Design review of a minibinder against a phasin domain-containing protein

The target was a phasin domain-containing protein from Alcaligenaceae, possibly a single domain of it.

Target sequence: MDLIAKQLQRAALATIDRSSSEIRRGVSALESVASVAYHEKWGDNVCWVTDRLKGQARDGVESLELAGAVPNQTQQANAKLSELMDACSVVKDSAVIGSPATQVTLVAKNLAPVKTACLELSDGLASFAHQMRATAADKDRAAHRATPSERPKFEPGTRGL

Starting binder sequence: MSEAEKLLELQESISDVNEEERRDKVEKFFSPFGPKGEHFADLFLKASDSLRKKVLQQALKDQ

All structures and outcomes here were predicted by computation, and none was measured.

1. The first variant carried L51T, in helix 4 of the binder. The starting design could not be placed reliably on the target, so L51 had no contacts to assign. Predicted binding was far stronger, and the variant became the current lead. T51 hydrogen-bonded to target D59 and E62 and lay against E62 and S63. A small side chain with a hydroxyl probably suited this acidic patch, to which leucine could offer no hydrogen bond.

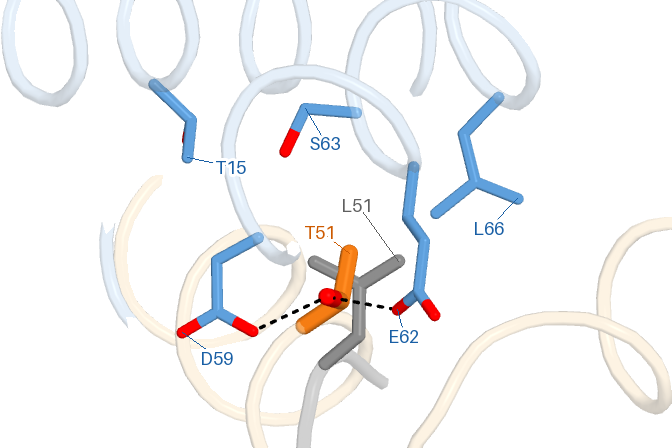
L51T is shown with the old side chain in gray, the new one in orange, and target T15, D59, E62, S63 and L66 in blue. Only one of the repeated predictions is pictured each time, with dashes for its possible hydrogen bonds; the text counts only contacts that most of the models share.

2. Q63M changed the binder's last residue, which had only grazed target Q7. The variant scored below the current lead and was dropped. M63 found no lasting partner, so the replacement may simply have left a nonpolar group exposed where a polar one had been.

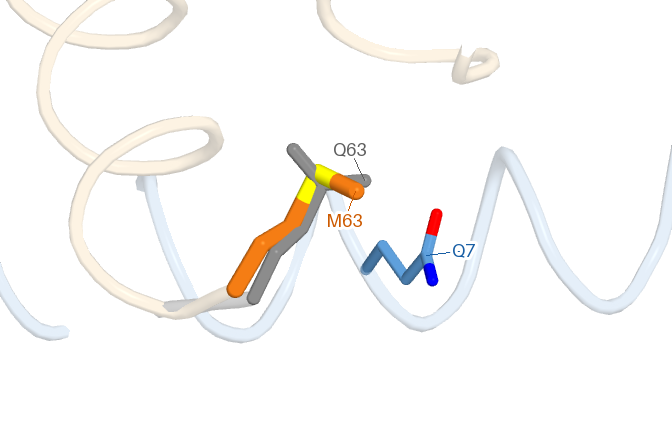
Q63M is shown with target Q7.

3. In helix 1, E3N replaced a glutamate that rested against target I4. The predicted effect was positive, and the replacement was carried forward. N3 kept the I4 contact and added a hydrogen bond to target Q7. The shorter, neutral amide seemed better placed to pair with that glutamine.

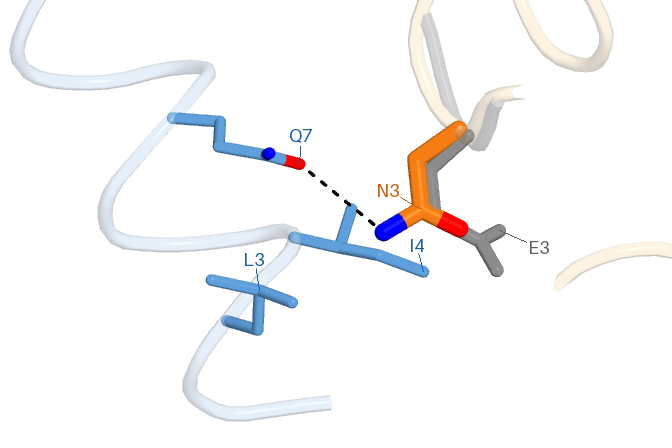
E3N is shown with target L3, I4 and Q7.

4. K54H replaced a helix 4 lysine that lay along target D59 and formed salt bridges with it and with target E22. Predicted binding was much weaker, so K54 stayed. H54 made only a hydrogen bond to D59. Elsewhere, binder N3 lost its bond to target Q7, although binder L56 reached target L8. Histidine, shorter and mostly uncharged, was probably a poor partner for these carboxylates.

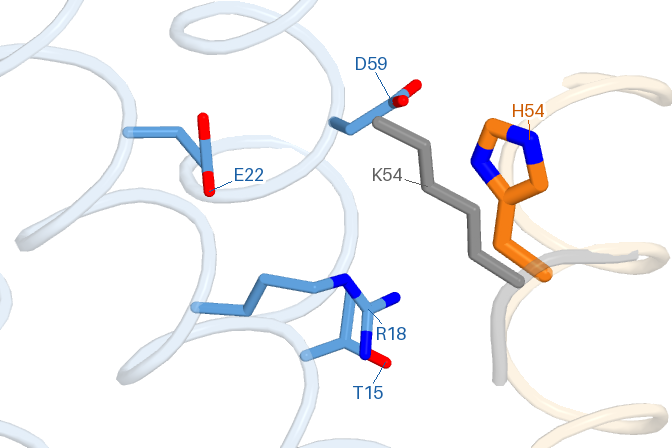
K54H is shown with target T15, R18, E22 and D59.

5. T51I exchanged the threonine that hydrogen-bonded to target D59 and E62 and touched S63. By the score, the variant was far inferior to the current lead. I51 still lay against D59 and E62 but could not bond to them. Binder K46 gained packing with target E65, while several links disappeared: the binder's S48 backbone to target E62, binder S50 to target D59, and binder K54 to target E22. Isoleucine branches as threonine does, which suggested that the missing hydroxyl or the added bulk was responsible.

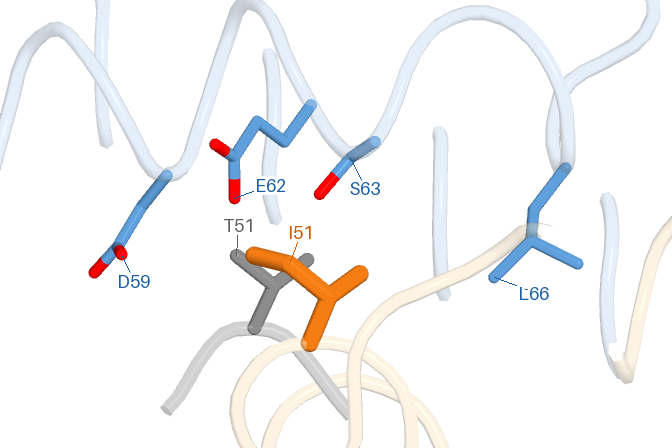
T51I is shown with target D59, E62, S63 and L66.

6. Near the end of helix 4, D62L replaced an aspartate in marginal contact with target R10 and A11. Predicted binding was essentially unchanged, and the replacement was not kept. L62 settled against R10 and A11, but binder Q58 lost its hydrogen bond to target R18. The gain and the loss may have cancelled.

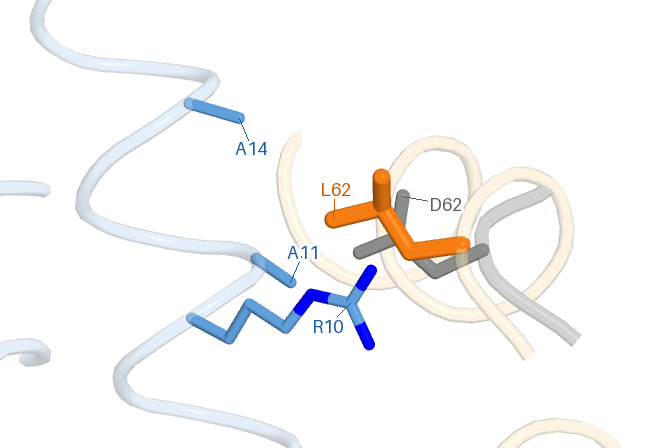
D62L is shown with target R10, A11 and A14.

7. K61I changed a helix 4 lysine that sat near the similarly charged target R18. The variant scored about level with the current lead, which stood. I61 had no persistent contact with the target. Any repulsion from the lysine had probably been small, perhaps because its flexible side chain could turn toward solvent.

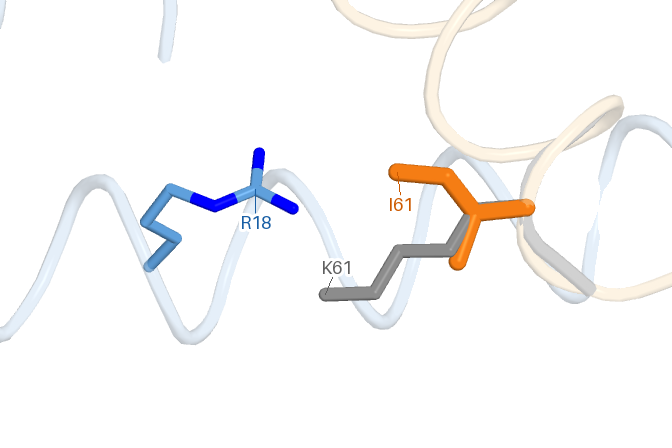
K61I is shown with target R18.

8. V55A shortened a helix 4 valine that nestled among target A11, A12, T15 and L66. The replacement was predicted to impair binding severely and was discarded. The binder no longer had a dependable position on the target. Alanine was probably too small to fill this largely nonpolar site.

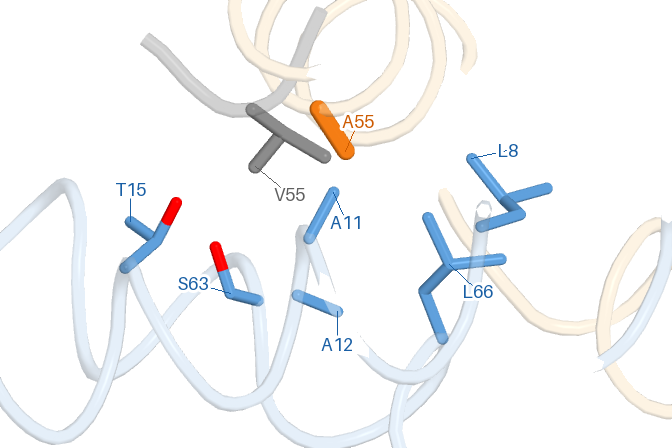
V55A is shown with target L8, A11, A12, T15, S63 and L66.

9. In helix 3, L43R replaced a leucine that brushed target E65 and L66. The predicted effect was neutral, and L43 was retained. R43 formed a salt bridge with target E65, hydrogen-bonded to the target backbone at E65 and A69, and touched G68. Meanwhile binder S50 lost its bond to target D59, and binder K54 its salt bridge to target E22. The variant appeared to trade one set of polar contacts for another.

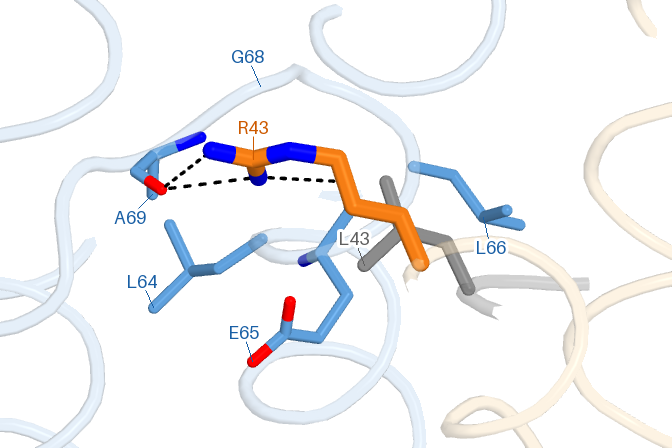
L43R is shown with target E65, L66, G68 and A69.

10. Q58N altered a helix 4 glutamine that lay across target A11 and A14 and hydrogen-bonded to R18. The variant scored far below the current lead. No reliable complex was predicted. With a methylene less, asparagine probably could not both cover the alanines and reach the arginine. D62L had lost the R18 bond at no net cost, so that bond alone was unlikely to explain the drop.

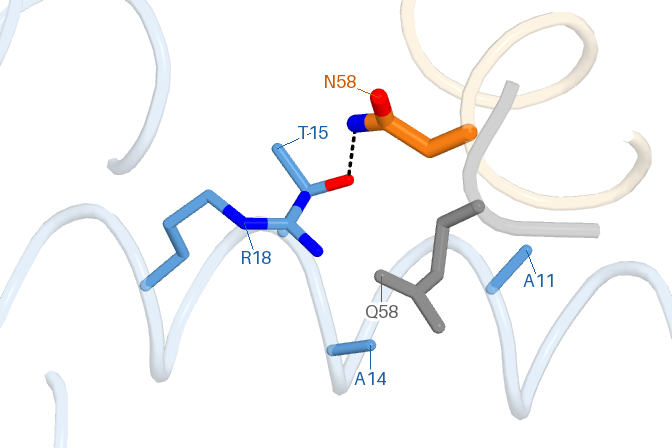
Q58N is shown with target A11, A14, T15 and R18.

11. T51N put an amide in place of the hydroxyl-bearing side chain bonded to target D59 and E62. The predicted effect was strongly negative, and T51 remained. The binder's placement became uncertain, as it had been with leucine. Polarity alone was apparently insufficient: taken with T51I, the result suggested that the site needed threonine's hydroxyl and compact shape together.

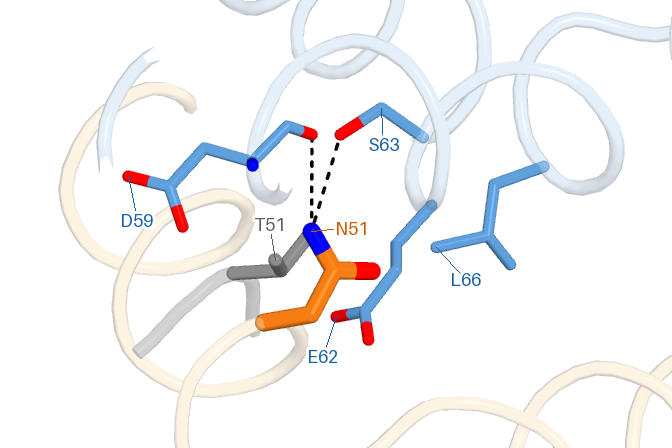
T51N is shown with target D59, E62, S63 and L66.

12. K46G replaced the helix 3 lysine that formed a salt bridge with target E65. Predicted binding was far weaker than for the current lead. G46 held no stable contact, and binder F33 came away from target I4. Loss of the charge pair and glycine's tendency to loosen helices could both have contributed, and this variant did not separate them.

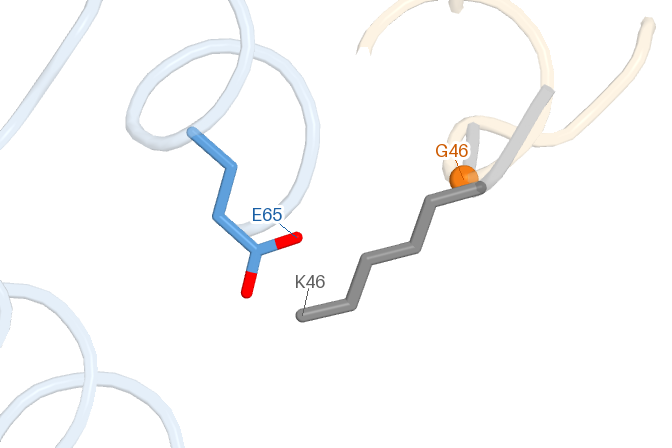
K46G is shown with target E65.

13. In helix 2, F33L replaced an aromatic ring that leaned on target M1 and I4. The variant was inferior by the score and was set aside. L33 touched only M1. Binder L7 picked up target I4, but binder F30 lost target M1. The larger ring probably supported better packing around the target's N-terminus.

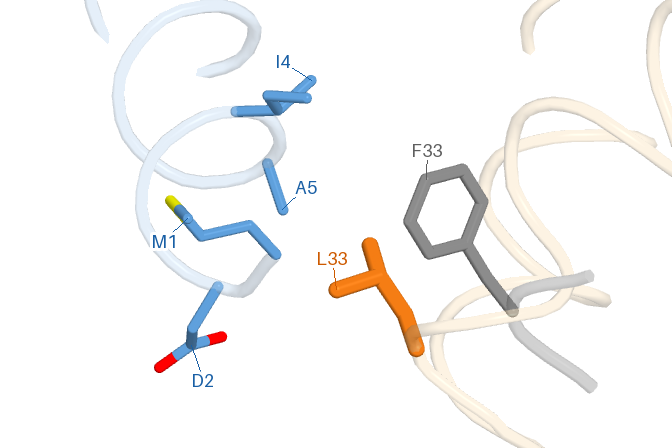
F33L is shown with target M1, D2, I4 and A5.

14. D62P changed the helix 4 aspartate at the fringe of target R10 and A11. This was predicted to impair binding greatly, and D62 stayed. P62 made no consistent contact, and binder Q58 lost its hydrogen bond to target R18. Leucine here had cost the same bond without penalty, so distortion of the helix end by proline was the likelier cause.

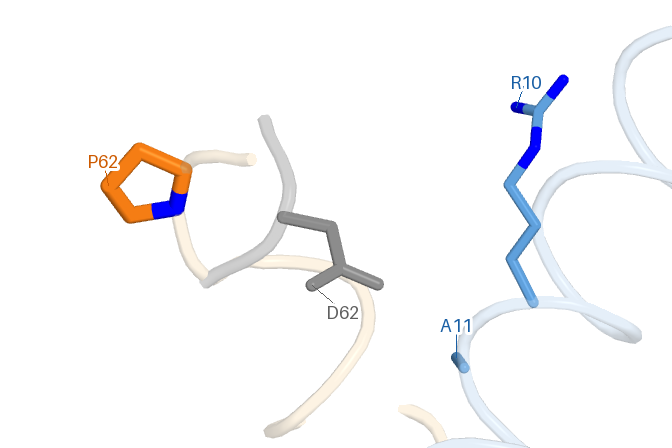
D62P is shown with target R10 and A11.

15. L43M replaced the helix 3 leucine in light contact with target E65 and L66. Predicted binding was weaker, leaving the current lead in place. M43 packed more fully against both residues, but binder F33, S50 and K54 lost their respective contacts with target I4, D59 and E22. Unlike arginine, methionine brought no new polar bonds, which may be why its losses were not offset.

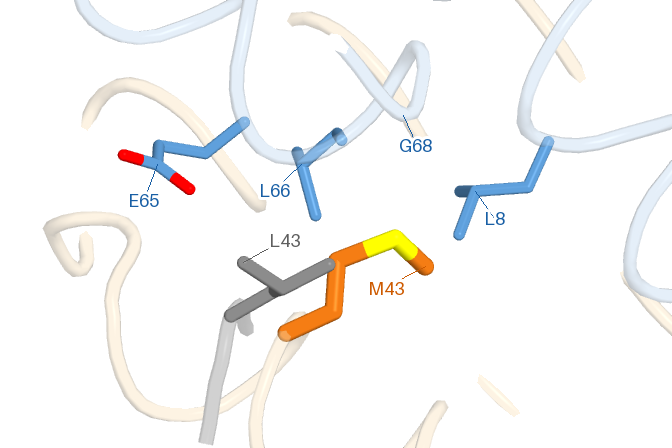
L43M is shown with target L8, E65, L66 and G68.

16. In the loop between helices 3 and 4, A47P replaced an alanine that sat against target L66. The variant was superior by the score and became the current lead. P47 lay against target E62 instead. New packing joined binder K46 to target E65, binder T51 to target D59, and binder L56 to target L8. In exchange, binder S50, T51 and K54 lost their respective contacts with target D59, S63 and E22. Proline may have stiffened the loop in a shape that seated the neighboring helices well.

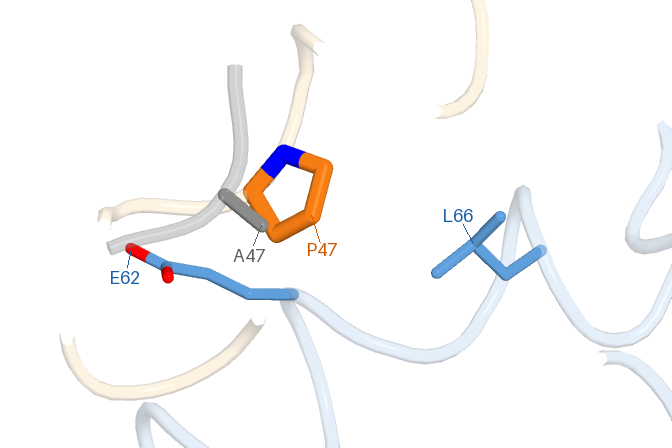
A47P is shown with target E62 and L66.

17. N3E restored the starting glutamate in helix 1, where asparagine touched target I4 and hydrogen-bonded to Q7. The variant scored below the current lead, so N3 was kept. E3 retained the I4 contact but not the bond to Q7. This mirrored variant 3 and supported the inference that the bond was useful, with or without binder P47.

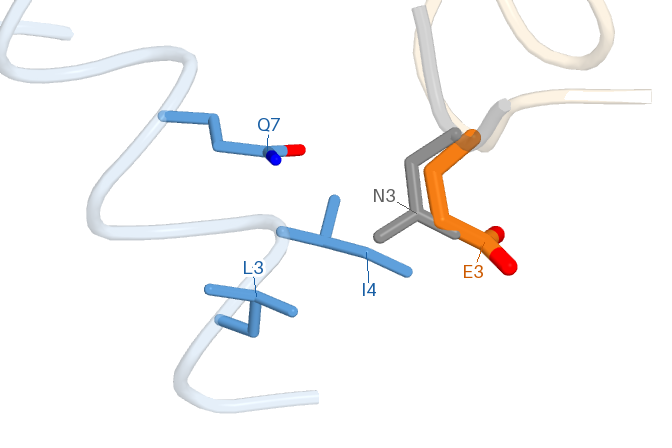
N3E is shown with target L3, I4 and Q7.

The best design overall was variant 16, carrying E3N+A47P+L51T. It scored far above the starting design, and its interface was predicted with confidence.

Final binder sequence: MSNAEKLLELQESISDVNEEERRDKVEKFFSPFGPKGEHFADLFLKPSDSTRKKVLQQALKDQ

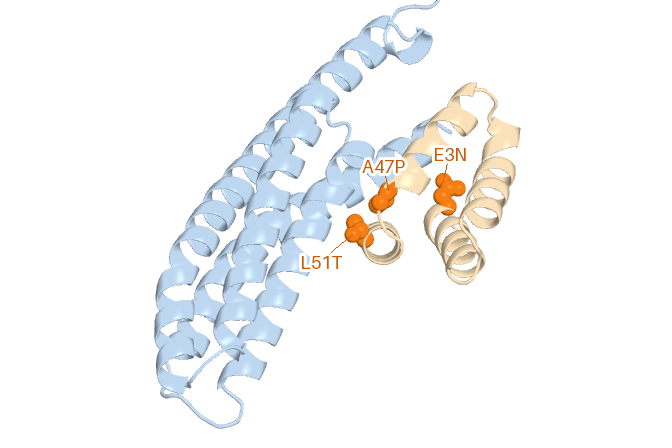
The final complex is shown with the target in pale blue, the binder in pale orange, and the side chains of E3N+A47P+L51T as orange spheres.

The predictions favored a binder that met this target chiefly through helix 4 and the residues just before it. Facing the target's acidic D59, E62 and E65, they preferred threonine at binder position 51, lysines at 46 and 54, and proline at 47, beside an S48 that hydrogen-bonded to target E62. Facing target A11, A12 and T15, they preferred the nonpolar bulk of valine at binder position 55. At 58 they preferred glutamine, long enough to cover target A11 and A14 and reach R18.

At the target's N-terminal end, the favored binder had asparagine at position 3 for target Q7 and phenylalanine at 33 for target M1. Binder L7, F30, F40 and L56 added nonpolar contacts across target M1, A5 and L8, and binder K36 paired with target D2, although none of these was varied.

The predictions disfavored leucine, isoleucine or asparagine at binder position 51, shorter side chains at 55 and 58, the tested exchanges of K46 and K54, and proline at 62 within helix 4. Replacements at the peripheral positions 43, 61, 62 and 63 brought no predicted gain, and where they added contacts, others were lost elsewhere.